Side-chain changes in a minibinder against a cupin domain-containing protein

The target is a cupin domain-containing protein, modelled with this sequence: MAQEYIKFNDTIIHQPDEFSESFASTSTNDSGRTQDGVAHNTFMFTVENFSFKATHMHPWESAQIMQMIVGQQRFKAHYFSPYYGAWRDDYFYVSQGSISAKTLELGAEDLTDLSFNMICINPL

The 93-residue binder starts as: SEELDEFNQKLVSIMMKKLGEFLNSEEGKKVLDKLEKKGYKLEDVFIEFFDIFEVEKGKMGINPESDEEEIEELMEKVIKKLLKRLKKMAKQQ

Co-folded model of the target and the binder:
Amino acid sequence: MAQEYIKFNDTIIHQPDEFSESFASTSTNDSGRTQDGVAHNTFMFTVENFSFKATHMHPWESAQIMQMIVGQQRFKAHYFSPYYGAWRDDYFYVSQGSISAKTLELGAEDLTDLSFNMICINPL
Amino acid sequence: SEELDEFNQKLVSIMMKKLGEFLNSEEGKKVLDKLEKKGYKLEDVFIEFFDIFEVEKGKMGINPESDEEEIEELMEKVIKKLLKRLKKMAKQQ
Repeated sequence: MAQEYIKFNDTIIHQPDEFSESFASTSTNDSGRTQDGVAHNTFMFTVENFSFKATHMHPWESAQIMQMIVGQQRFKAHYFSPYYGAWRDDYFYVSQGSISAKTLELGAEDLTDLSFNMICINPL
Repeated sequence: SEELDEFNQKLVSIMMKKLGEFLNSEEGKKVLDKLEKKGYKLEDVFIEFFDIFEVEKGKMGINPESDEEEIEELMEKVIKKLLKRLKKMAKQQ
């Protein structure tokens, strides 16, 4: 069985130190109208949201990731979904303001810590 | 790092709440029905939403020091522009 790695746009990227799932939901279906079974007019959507954190990346590693997520409407990710219990592919969006890149000086190289949130475009 | 994570989670939560309120509003449901009749899918609406969100977030300078009121103001602008864009899509050939 082959080792699975997280990929962006079918490219193996520097594996994160943290890749934590959370959920964002549109659900406030009890917006004051829980009348007898009218709930079938309510749109309820939940999306996976992942916190991606990677530390001490070489400049070319962090640049590779950033060039895939900055200014892009979406990118493809190969990832493990705790919700689905499986590795899968889907499309994600990264809000550019969620991106934090912190440069650390080490000798002659500027290693980078990178973090951002990636939101699955397709609801569960 | 912990403050950034909390900010991003709050931002995503507010974003999805406001989108859901719009989609379940009378105006949202009407425009969605028209879009569905033209063959658009819900994914198309989400794509437009995220696109508008990024532009408006940048214009307003939303950052980890922004409070909930600023984020709510952002979302009001995003939803207004989304409605306009969806209505245009529903009417165009």

All structures and binding effects here are computed rather than measured, and may be mistaken.

The first step changes the binder from M to P at position 16 and E to Y at position 54, and it ranks worse than the start. Neither design docks reliably, so contacts cannot explain the result, although proline generally disrupts helices. The start remains the running best.

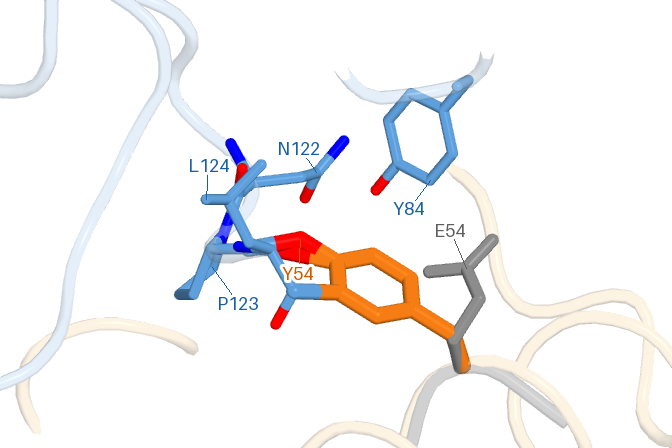
E to Y at position 54, with the old binder overlaid on the new pose, the old side chain gray, the new one orange and target Y84, N122, P123 and L124 blue. Here and below, any dashes link polar atoms that lie close in one sampled model; the description keeps to bonds found in a majority of the models.

Changing M to I at position 16 and F to D at position 50 is computed to be unfavorable. The changes put a branched side chain in helix 1 and a charge in helix 3, but the binder's placement is too uncertain to interpret them. Both are dropped.

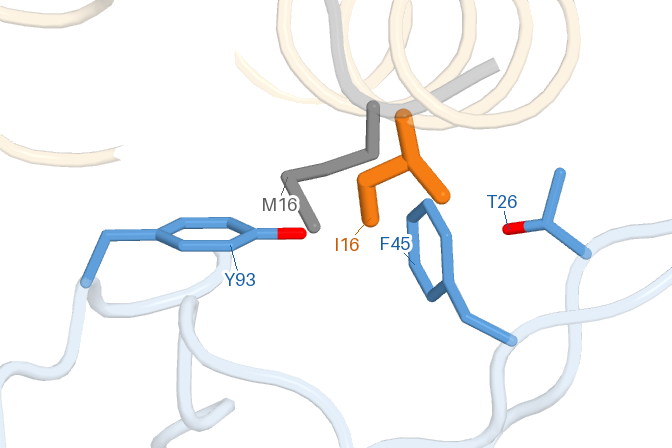
M to I at position 16 near target T26, F45 and Y93, with the old binder overlaid on the new pose.

V to I at position 12 with E to H at position 54 also ranks worse and is discarded. Again there is no dependable interface from which to infer a cause.

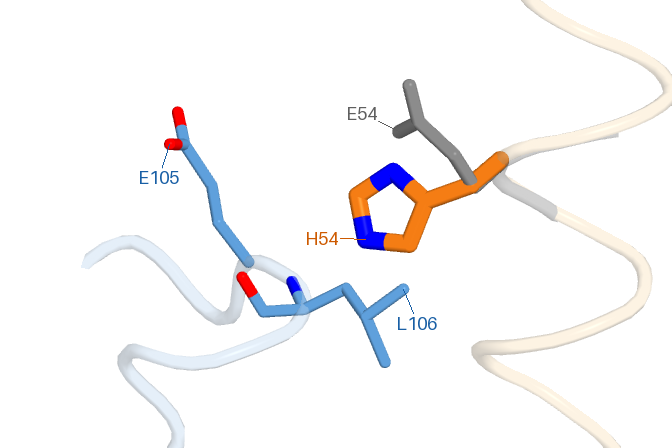
E to H at position 54 near target E105 and L106, with the old binder overlaid on the new pose.

Three changes in helix 3, L to I at position 42, E to R at position 43 and F to L at position 46, rank far better and become the running best. The binder now takes a well-defined position. Its I42 rests against target F45 and P123, R43 against target N122, and L46 against target F45, I121 and P123. Aliphatic side chains appear to suit this hydrophobic patch, though no single change can take the credit.

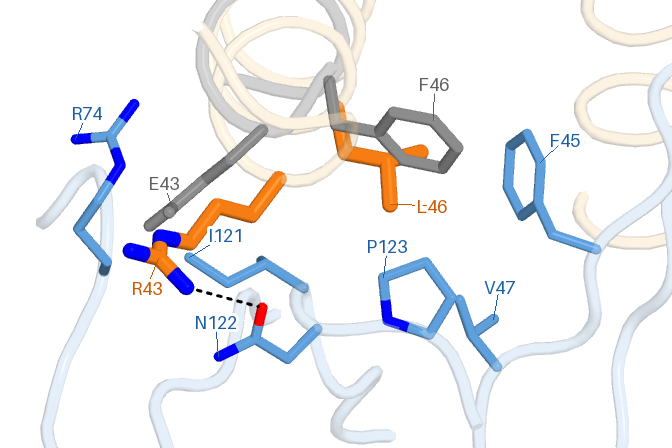
F to L at position 46 and E to R at position 43, with target F45, I121, N122 and P123.

L to I at position 46 with D to S at position 51 is predicted to be tolerated, with no real gain, and is not kept. Binder I46 touches the same target residues as the leucine, and S51 retains the hydrogen bond to target Q73 while also packing against it. Each replacement seems able to do its predecessor's job.

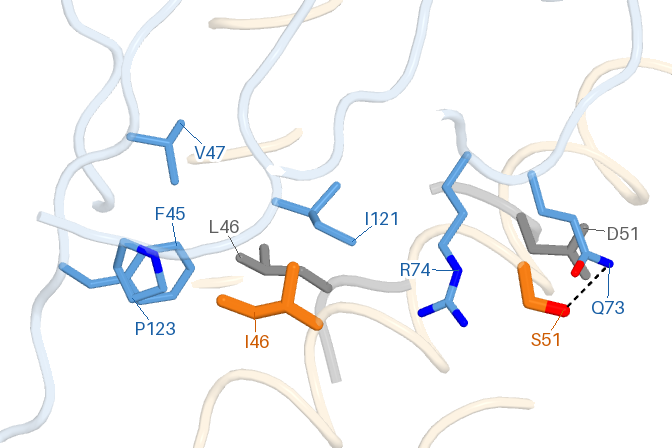
L to I at position 46 and D to S at position 51, with target F45, Q73, I121 and P123.

With L to M at position 32 and K to V at position 77, the design is expected to be a stronger binder, and both changes carry forward. Binder M32 lies against target F43 as the leucine did, while position 77 makes no lasting contact in either form. Elsewhere, binder F50 gains a backbone hydrogen bond to target Y93, but other hydrogen bonds disappear. The contacts do not clearly explain the gain.

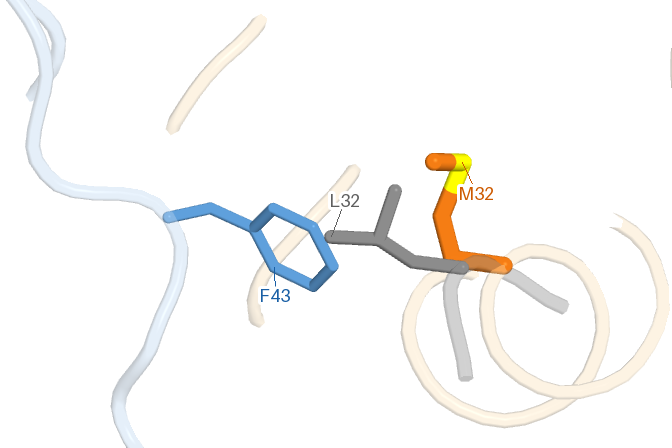
L to M at position 32 beside target F43.

L to M at position 23 with L to E at position 46 is predicted to be severely damaging and is rejected. In the running best, L23 covers target F43 and F45, and L46 meets target F45, I121 and P123. The variant cannot be placed reliably at all. A carboxylate on that nonpolar patch is the likelier cause, since methionine keeps position 23 hydrophobic.

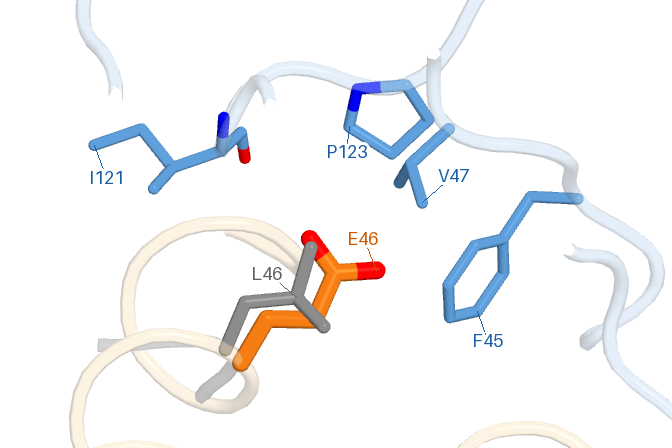
L to E at position 46, overlaid on the earlier pose, with target F45, V47, I121 and P123.

Changing M to H at position 16 and L to V at position 23 ranks far worse, and the running best stands. Binder M16 had reached across target A24, S25, F45 and V47, with L23 on target F43 and F45, whereas the variant has no settled binding mode. A polar ring and a shorter side chain may both cover this surface poorly.

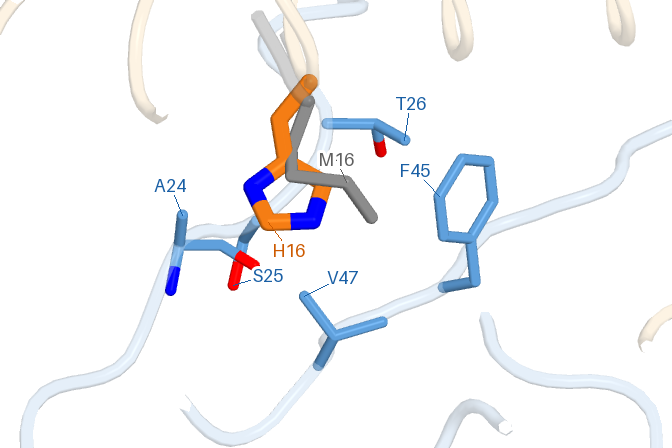
M to H at position 16, with target A24, S25, T26, F45 and V47.

Together, Q to N at position 9, M to H at position 16 and E to H at position 54 are expected to reduce affinity sharply, and none is kept. Position 9 only grazes the target either way. Binder H16 keeps the methionine's neighbors and adds target T26, while H54 trades hydrogen bonds to target S95, Q96 and G97 for packing on Y93. The binder shifts, and its L46 leaves target I121. Touching the same residues at position 16 need not mean fitting them equally well.

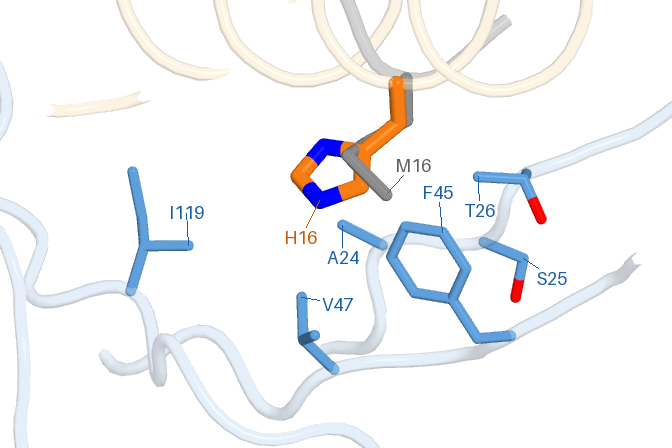
M to H at position 16, with target A24, S25, T26, F45, V47 and I119.

A single change, F to E at position 50, is computed to be unfavorable and is dropped. The phenylalanine lies against target Y93, I119 and I121, whereas glutamate touches only Y93 and loses the backbone hydrogen bond to it. Binder L46 also loses target I121. This site probably needs a nonpolar side chain to meet the target's isoleucines.

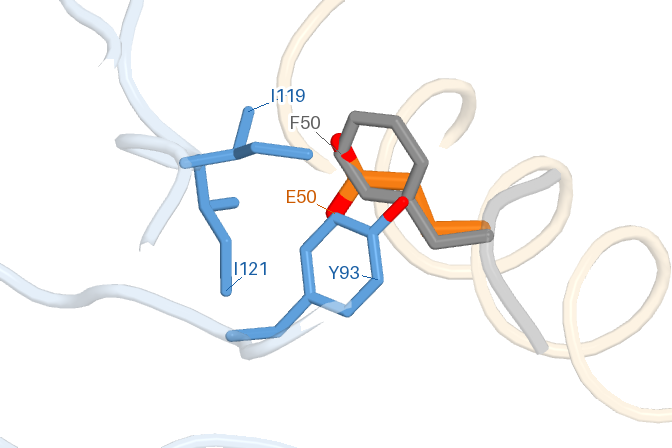
F to E at position 50, with target Y93, I119 and I121.

E to S at position 21 ranks about the same, leaving the running best unchanged. Contact with target N29 is lost, but the hydrogen bond with target S27 survives. That bond joins the two backbones, which may be why the side chain matters little.

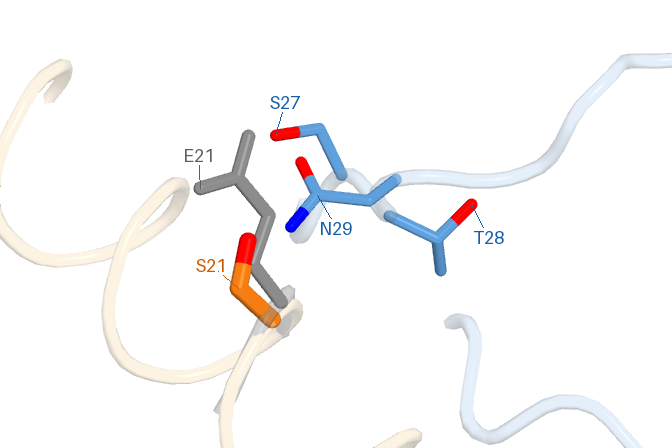
E to S at position 21, with target S27, T28 and N29.

M to Q at position 16 with N to V at position 24 is expected to give a much weaker binder and is set aside. Binder Q16 hydrogen bonds to the backbone of target V47 but leaves A24 and S25. Binder V24 still touches target F43, yet lacks the amide that bonded to its backbone. The binder shifts, and either added polarity at 16 or the lost bond at 24 could be responsible.

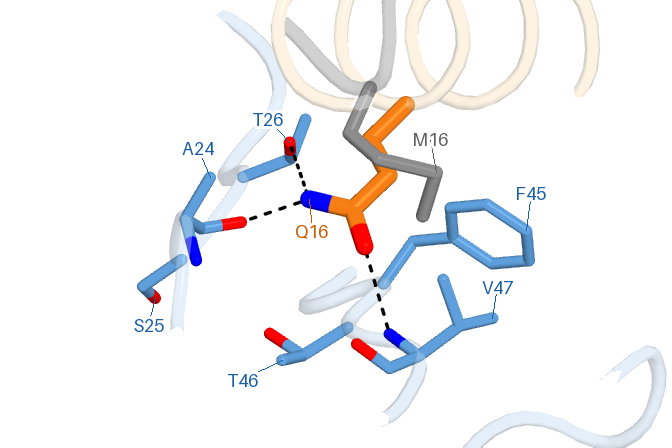
M to Q at position 16, with target A24, S25, F45, T46 and V47.

Changing F to V at position 50 and E to G at position 54 ranks worse and is not adopted. Binder V50 keeps target Y93 and I121 but loses I119 and the backbone hydrogen bond. Binder G54 gives up the hydrogen bonds to target S95, Q96 and G97. Glycine offers almost no packing in exchange and may loosen helix 3, though the two effects are not separated.

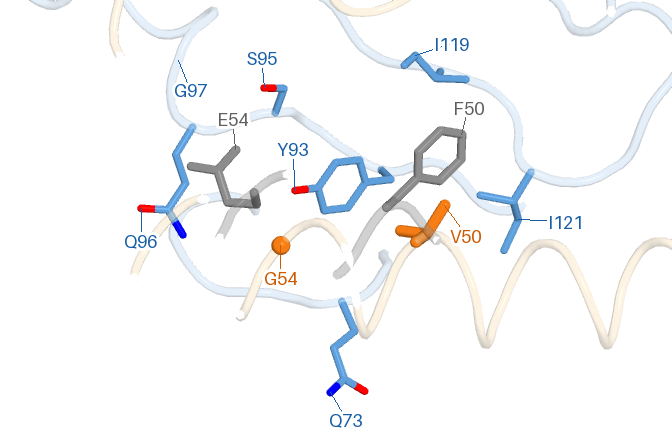
F to V at position 50 and E to G at position 54, with target Y93, S95, Q96, G97, I119 and I121.

M to Q at position 15 is predicted to be advantageous and joins the running best. The methionine has no consistent target contact, while glutamine just brushes target Y93 and I119. Further along helix 1, binder L4 gains target G97 and S98, and D5 bonds to target S51, although some other contacts go. An amide may suit the neighborhood of the tyrosine hydroxyl, but such light contact explains little.

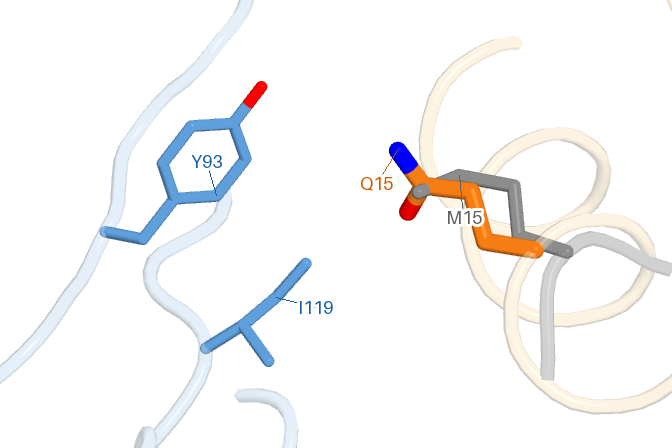
M to Q at position 15, with target Y93 and I119.

L to F at position 23 with F to W at position 50 is computed to be highly unfavorable and is rejected. Both larger rings keep their target partners, F43 and F45 for position 23 and Y93 and I119 for position 50. However, binder D5 and N8 lose hydrogen bonds to target S51 and Q96, respectively. The extra bulk plausibly disturbs how helix 1 sits.

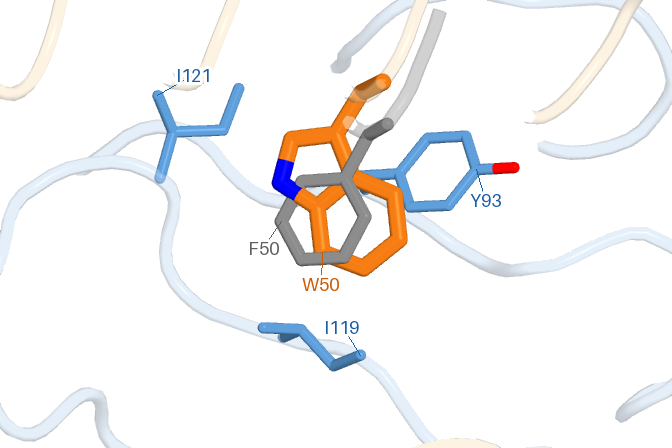
F to W at position 50, with target Y93, I119 and I121.

V to L at position 12 and L to M at position 23 are together expected to enhance affinity, and both are kept. Binder L12 retains target A24 and I119 and extends to N49, while M23 stays on target F43 and F45. Longer reach at 12 and flexibility at 23 may each improve the fit. The acceptance of M23 also points to glutamate at 46 as the cause of their earlier joint loss.

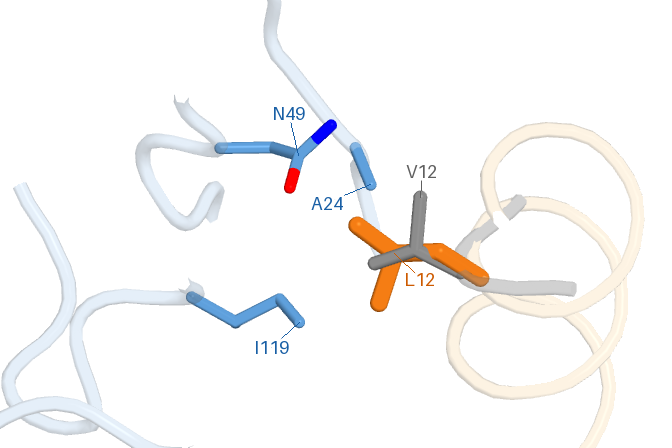
V to L at position 12, with target A24, N49 and I119.

Reverting M to L at position 32 is predicted to be neutral, so the running best keeps methionine. The leucine no longer holds contact with target F43, and binder D5 switches its hydrogen bond from target N117 to S115. The contact from position 32 therefore seems to contribute little in this design.

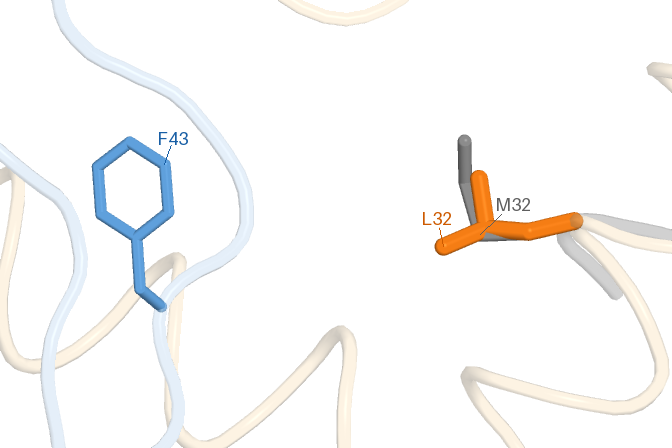
M to L at position 32 beside target F43.

L to K at position 19 ranks far worse and is discarded. Binder L19 only skims target F45, yet with lysine the binder has no reliable placement. A charge may be costly beside that hydrophobic patch, or the leucine may support the binder's own fold.

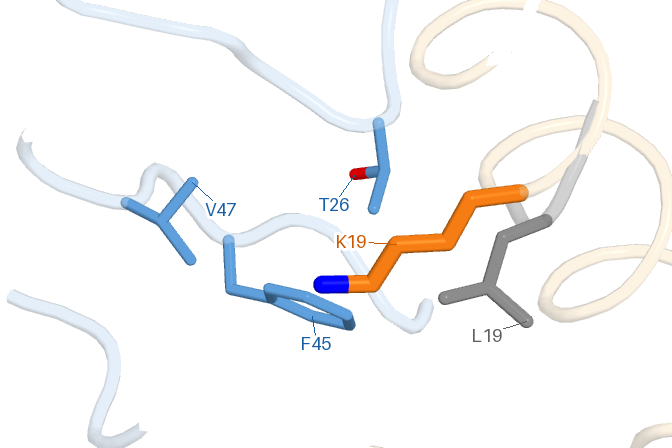
L to K at position 19, overlaid on the earlier pose, with target T26, F45 and V47.

F to V at position 50 with E to L at position 54 is computed to be favorable and becomes the running best. Binder V50 keeps target Y93 and exchanges I119 for I121. Binder E54, which by now bonds to target Y93, gives way to a leucine resting on target Q73. Valine ranked worse when paired with glycine, so leucine's packing and helix preference may make the difference, although helix 1 has also changed since then.

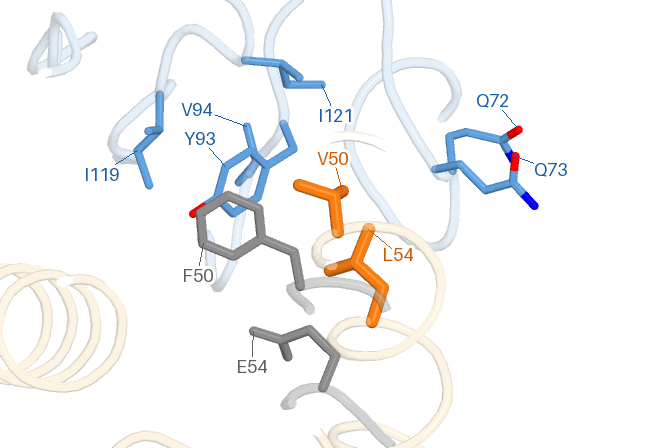
F to V at position 50 and E to L at position 54, with target Q73, Y93, I119 and I121.

This design is the overall best and ranks far better than the start: SEELDEFNQKLLSIQMKKLGEFMNSEEGKKVMDKLEKKGYKIRDVLIEFVDIFLVEKGKMGINPESDEEEIEELMEVVIKKLLKRLKKMAKQQ

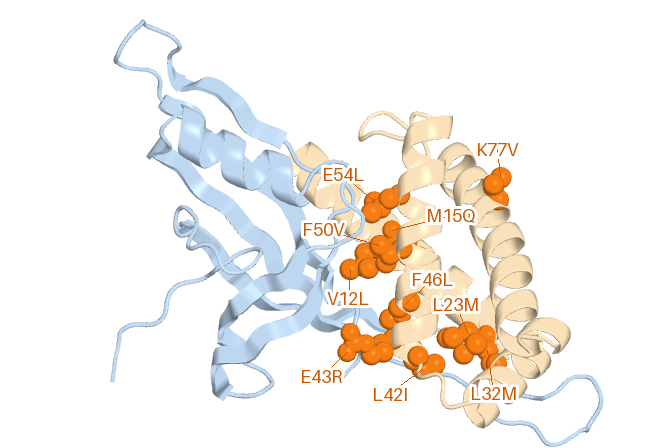
The final complex, with the target pale blue, the binder pale orange and side chains that differ from the start as orange spheres.

The predictions favor a binder whose helices 1 and 3 cover the target's hydrophobic surface at F43, F45, V47, Y93, I119, I121 and P123. On helix 1, they favor leucine at 12 and 19, methionine at 16, and methionine or leucine at 23. On helix 3, they favor isoleucine at 42, leucine or isoleucine at 46, and a nonpolar residue at 50, best as valine paired with leucine at 54. Several of these preferences rest on changes made together.

Polar side chains border this core in the model. Binder Q15, favorable on its own, ends up hydrogen bonding to target Y93 and S95. Binder N8 and N24 bond to the target backbone, R43 lies against target N122, and binder D5 and D51 form salt bridges with target K53 and R74, respectively. Binder positions 21, 32 and 51 tolerate the substitutions tried. The predictions argue against lysine at 19 and glutamate at 46 or 50 and, less directly, against polar residues at 16, larger rings at 23 and 50, and glycine or histidine at 54.